Designing a nanobody against an AraC/XylS-type helix-turn-helix protein

The target is an HTH araC/xylS-type domain-containing protein from Enterovibrio coralii.

Target sequence: MLATALFISERSLQRRFKAVFGYTFKEALISARLENAKTLLAKGEKVSDVSIACGFNEPSYFSKSFKARFGYTPTQYREMTEKEEV

Starting nanobody, numbered sequentially: EVQLAESGGGLVEPGGSLRLSCAASGRTSSINRMGWGRQAPGKQRELVATITRRGRPNYVDSVKGRFTISRDNAKNTVYLQMNSLKPEDTAVYYCNADFKEPFGFTKGSWGQGTQVTVSS

All structures here are computed, and whether a mutation strengthens, weakens or maintains binding is likewise calculated, not measured.

1. What do K107Y and G108A in the nanobody's CDR3 do? Prediction: a large loss against the starting design. K107 only grazes target R69 and F70, but G108 forms a backbone-to-backbone hydrogen bond with R69. Even a methyl group might disturb so close an approach, although the candidate has no reliable pose to show it.

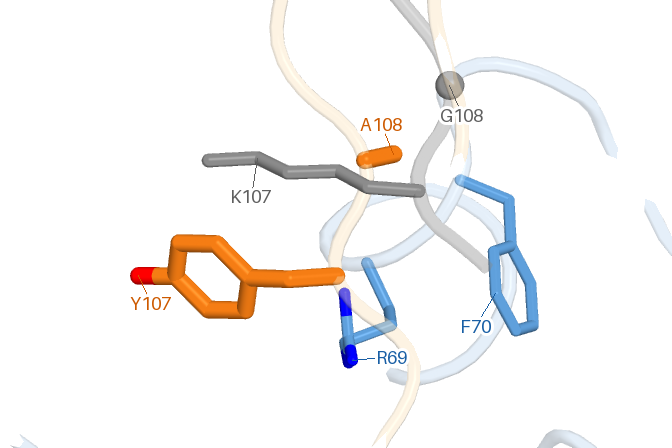
K107Y and G108A near target R69 and F70, with old side chains gray, new ones orange and target residues blue. The close-ups each come from a single predicted structure, whose polar contacts are dashed; the discussion ignores those that don't recur across predictions.

2. How do K100N and E101A, also in CDR3, fare? Prediction: the candidate underperforms the starting design in silico. E101 makes a salt bridge with target R69, and K100 brushes target E35. Removing both charges may weaken the attraction, but the new complex cannot be modelled with confidence.

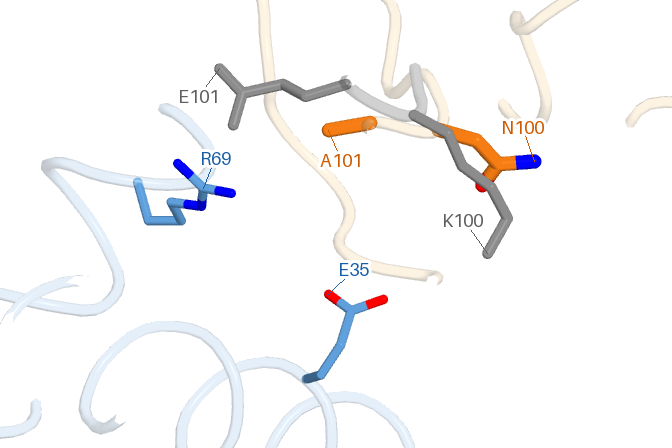
K100N and E101A, overlaid on the earlier pose, with target E35 and R69.

3. What about N58Y in CDR2 with D98E in CDR3? Prediction: a better predicted binder, which becomes the best design so far. N58 touches target M80 and hydrogen-bonds to its backbone; the larger Y58 lies against both M80 and E79 and hydrogen-bonds to E79. E98 preserves the salt bridge to target K38 and the hydrogen bond to Y72. The ring's broader contact may help, though neither mutation is tested alone.

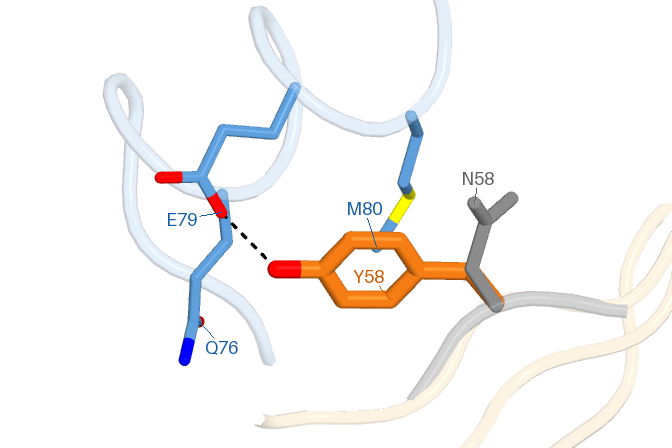
N58Y with target Q76, E79 and M80, the old binder overlaid on the new pose.

4. What follows from R33I in CDR1 and T106S in CDR3? Prediction: a gain, and both mutations are carried forward. R33 touches target M80 but puts a positive charge near K38, whereas neutral I33 rests against target Y77. S106 keeps the threonine's hydrogen bonds to target E35 and R69, gives up contact with F70, and now touches and hydrogen-bonds to K38. Both changes plausibly suit that lysine better.

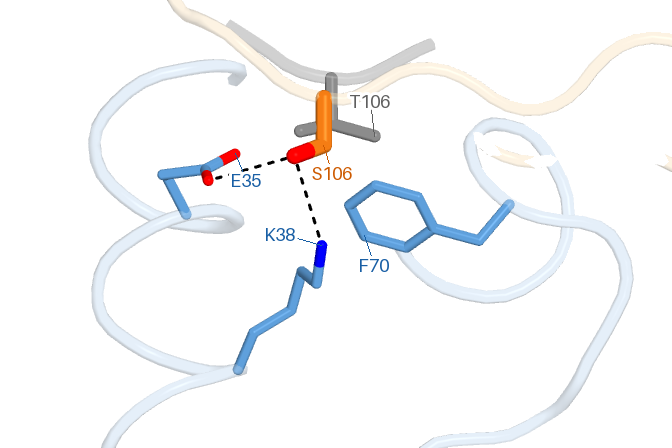
T106S with target E35, K38 and F70.

5. How does CDR3 respond to F103V and F105L? Prediction: a far poorer predicted binder than the best design so far. F103 leans on target Y23, while V103 finds no lasting contact. L105 touches target Y23, A28 and S31 but lacks the phenylalanine's contact with A32, and the salt bridge from binder K100 to target E35 disappears. Smaller aliphatic groups may cover this helical surface less well than rings.

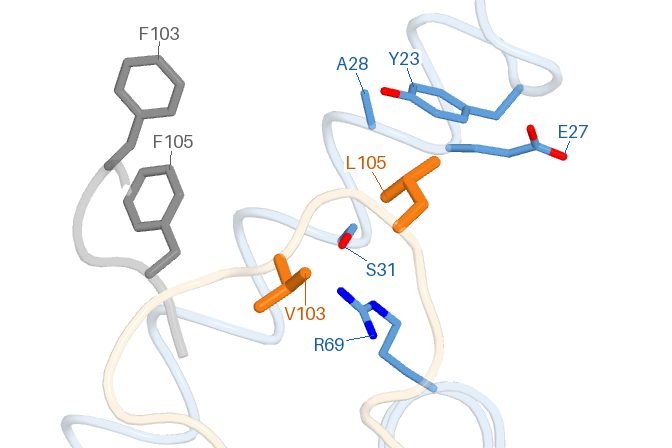
F103V and F105L with target Y23, E27, A28, S31 and R69, the old binder overlaid on the new pose.

6. What do E98H and F103W bring to CDR3? Prediction: a loss. H98 hydrogen-bonds to target K38 and Y72 and touches F70, but lacks the glutamate's salt bridge to K38. W103 hardly meets target Y23, and binder K100 loses its salt bridge to E35. Added bulk apparently does not make up for lost charge pairing and ring contact.

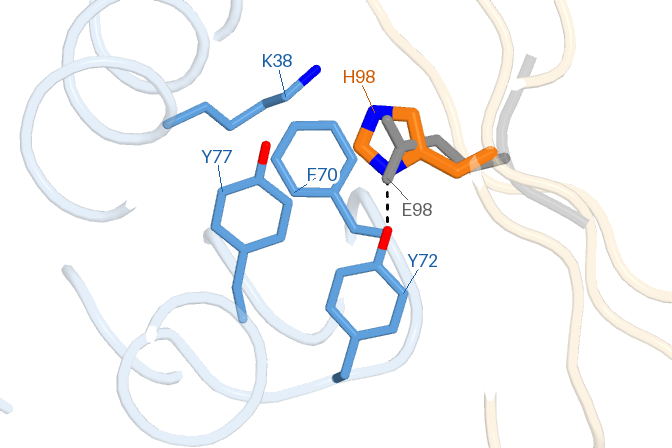
E98H with target K38, F70, Y72 and Y77.

7. What happens with P102R and F103I in CDR3? Prediction: the candidate underperforms by a wide margin in silico. P102 has no regular partner, and R102 merely skims target E35. I103 loses the phenylalanine's contact with target Y23, as valine does, suggesting that a branched side chain cannot stand in for this ring.

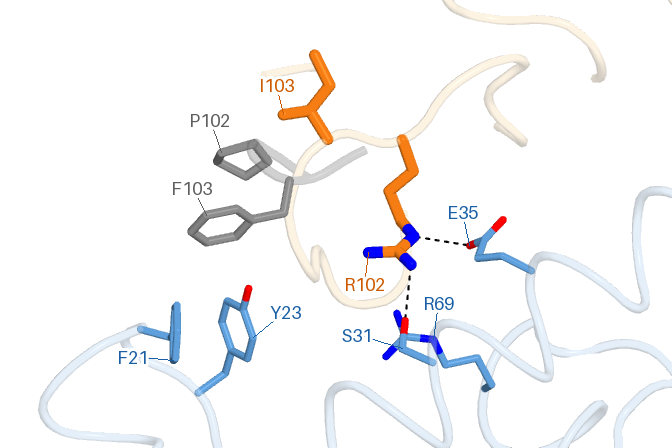
P102R and F103I with target F21, Y23, S31, E35 and R69.

8. How do T52N and P57A in CDR2 compare? Prediction: they make a poorer predicted binder. T52 touches and hydrogen-bonds to target E84; N52, though also polar, does neither. Position 57 stays off the target either way, so the missing hydrogen bond is the more visible explanation, although removing proline could also loosen the loop.

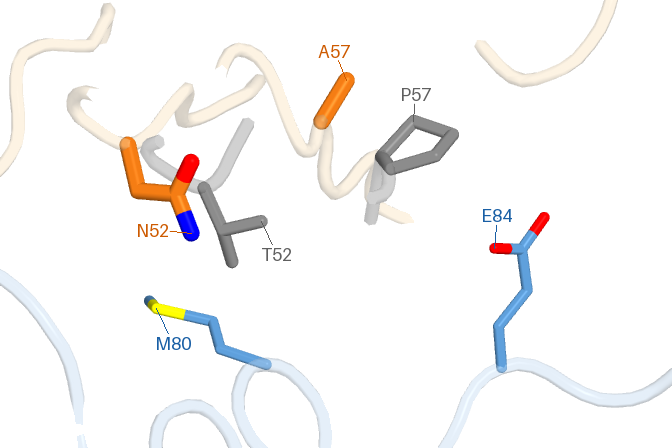
T52N and P57A with target M80 and E84.

9. What comes of T50W in CDR2 with G108W in CDR3? Prediction: a large loss, with no dependable pose. T50 sits against target M80, and G108 lies backbone to backbone with R69. Tryptophan could crowd either spot, and the result echoes the earlier candidate that replaced this glycine.

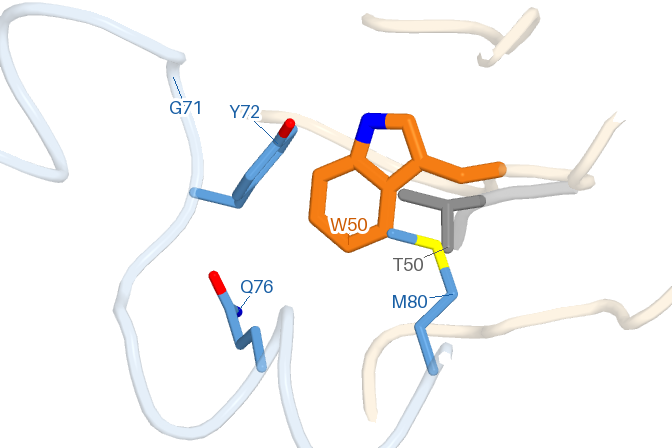
T50W with target G71, Y72, Q76 and M80.

10. What about E98D and S106I in CDR3? Prediction: a much poorer predicted binder. D98 keeps the salt bridge to target K38 and the hydrogen bond to Y72. I106 touches target E35 and F70 and bonds through its backbone to S31 and R69, but loses the serine's hydrogen bonds to E35 and K38. A hydroxyl probably suits these charged neighbours better than a hydrocarbon.

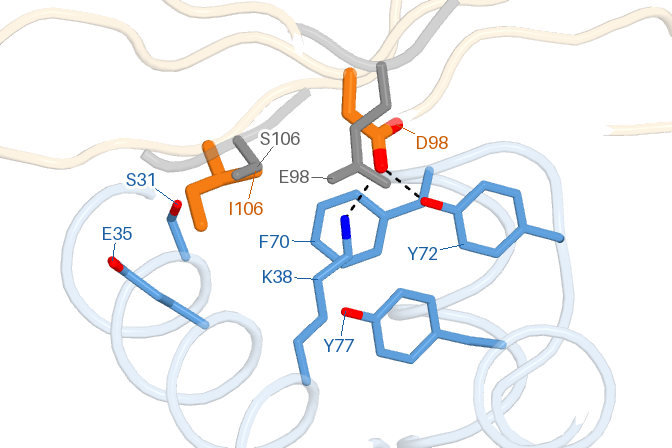
E98D and S106I with target S31, E35, K38, F70, Y72 and Y77.

11. Where do T50F and R54K in CDR2 lead? Prediction: to a loss. F50 retains the threonine's contact with target M80 and adds Y72, while K54, like the arginine, only brushes target E84. Binder S106 no longer rests against target K38, but the contacts do not clearly explain the outcome.

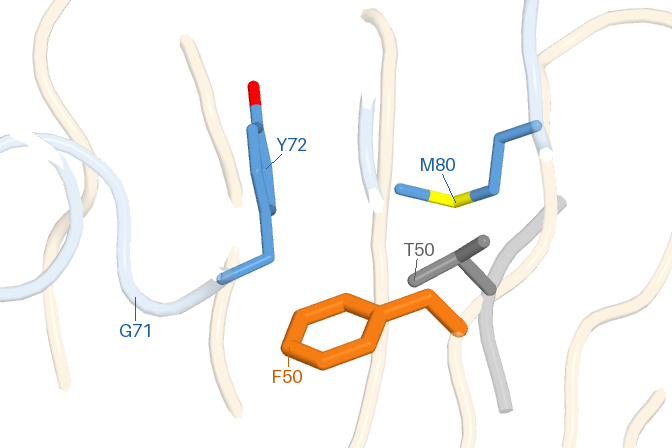
T50F with target G71, Y72 and M80.

12. What do I33T in CDR1 and G104F in CDR3 do? Prediction: the candidate greatly underperforms in silico. I33 offers target Y77 a nonpolar surface that threonine would shrink. G104 scarcely touches target E35, but its flexibility may let the loop position the flanking rings. With the new pose uncertain, both explanations are tentative.

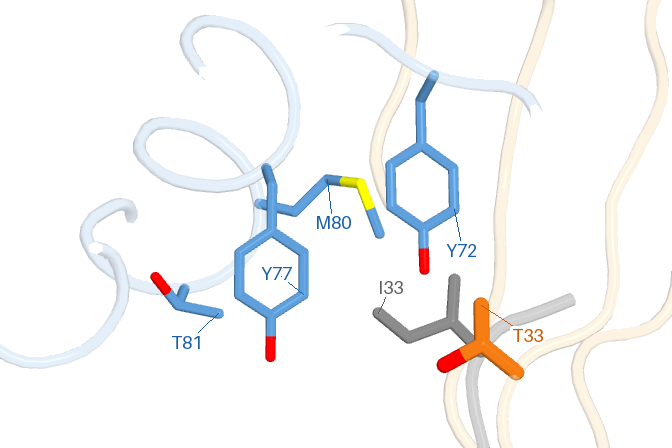
I33T with target Y72, Y77, M80 and T81.

13. How do R54Y in CDR2 and F105H in CDR3 fare? Prediction: a poorer predicted binder results. Y54 loses the arginine's faint contact with target E84. H105 keeps the phenylalanine's contacts with target S31 and A32, reaches E35 and hydrogen-bonds to S31. These additions do not explain a loss; perhaps burying a more polar ring is costly, or the arginine's charge matters.

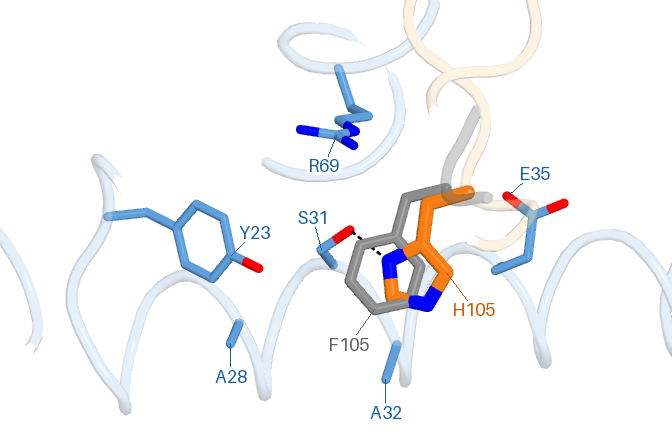
F105H with target Y23, A28, S31, A32, E35 and R69.

14. And R54D with F105I, at the same positions? Prediction: a loss. D54 has no stable contact and puts an acid where arginine approached the acidic target E84. I105 touches target S31 but not A32, so being hydrophobic may not suffice without the ring's shape.

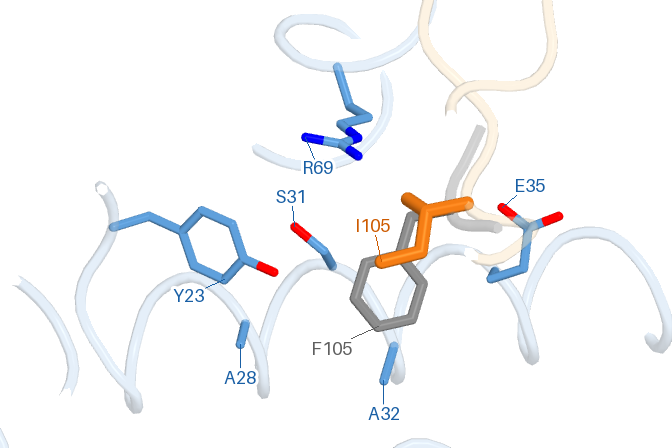
F105I with target Y23, A28, S31, A32, E35 and R69.

15. What follows from S29F in CDR1 and P102R in CDR3? Prediction: the candidate outperforms the best design so far in silico and replaces it. Neither position holds a contact before or after, yet binder F103 gains target F21 and binder S106 gains F70, so the benefit may be indirect. P102R also appears in candidate 7, which points toward F103I as the likelier liability there.

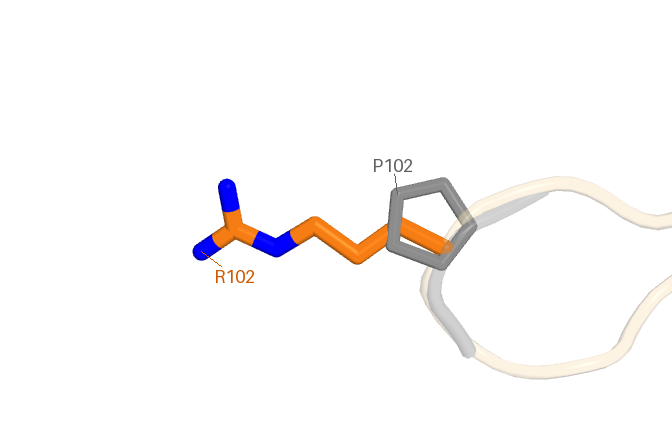
P102R, with no target residue near enough to draw.

16. How does CDR3 take K100N and G104N? Prediction: a large loss, and no trustworthy pose. Neutral N100 cannot keep the lysine's salt bridge to target E35. G104 is only marginally in touch with E35, but asparagine there may restrict the loop's shape.

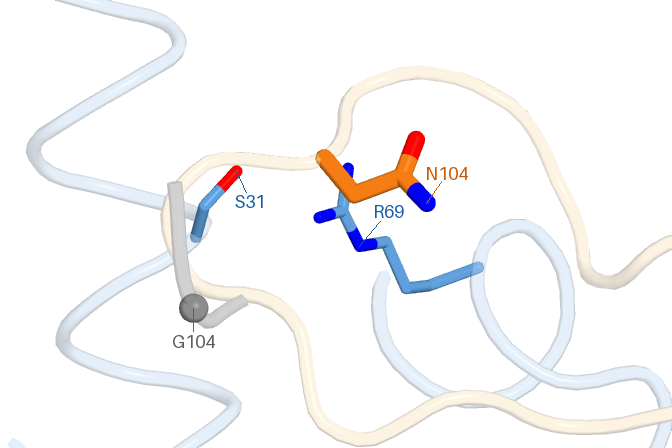
G104N, overlaid on the earlier pose, with target S31 and R69.

17. What about G104Y and F105Q in CDR3? Prediction: the pair underperforms in silico. Y104 makes no more of target E35 than glycine does. F105 lies across target Y23, A28, S31 and A32, whereas flexible, polar Q105 only grazes that area. Binder S106 also stops resting against target K38 and F70, suggesting a looser loop.

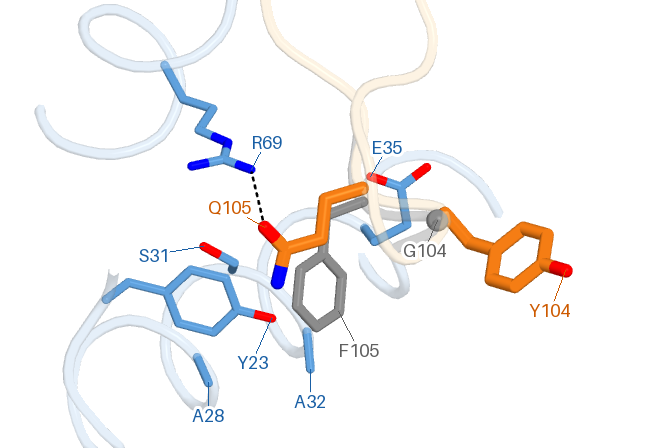
G104Y and F105Q with target Y23, A28, S31, A32, E35 and R69.

18. What do T50V and T52I do in CDR2? Prediction: they give a far poorer predicted binder. V50 still touches target M80, but I52 has no hydroxyl and loses target E84 entirely. Binder R56 also loses its hydrogen bond to the backbone of target E79. Like candidate 8, this suggests that threonine suits position 52.

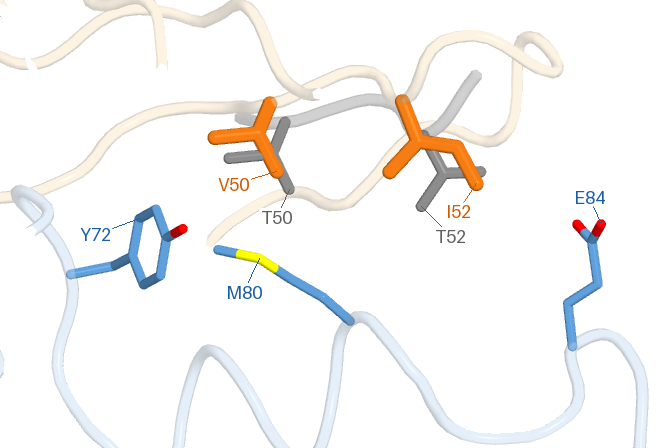
T50V and T52I with target Y72, M80 and E84.

The best design overall is candidate 15, carrying S29F, R33I, N58Y, D98E, P102R and T106S. It is a far better predicted binder than the start, with moderate confidence in its modelled interface.

Final sequence: EVQLAESGGGLVEPGGSLRLSCAASGRTFSINIMGWGRQAPGKQRELVATITRRGRPYYVDSVKGRFTISRDNAKNTVYLQMNSLKPEDTAVYYCNAEFKERFGFSKGSWGQGTQVTVSS

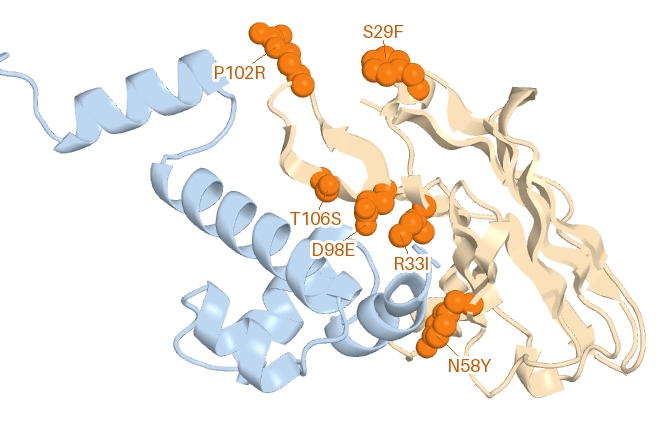
The final complex, with the target pale blue, the binder pale orange and side chains that differ from the start as orange spheres.

What does this target want from a binder? Since the mutations come in pairs, individual preferences remain inferences. In CDR3, the predictions favor complementary charges, with E98 facing target K38 and K100 facing target E35, and a small hydroxyl at 106 that bonds to both. They favor phenylalanine at 103 against target F21 and Y23, and at 105 across target Y23, A28, S31 and A32. Glycine is preferred at 104 and at 108, whose backbone meets target R69.

Outside CDR3, the predictions favor nonpolar I33 against target Y77, small T50 and aromatic Y58 around target M80, and a threonine hydroxyl at 52 for target E84. They argue against a positive charge near target K38, neutralizing binder positions 98 or 100, replacing the two phenylalanines, and adding bulk at the two glycines or position 50.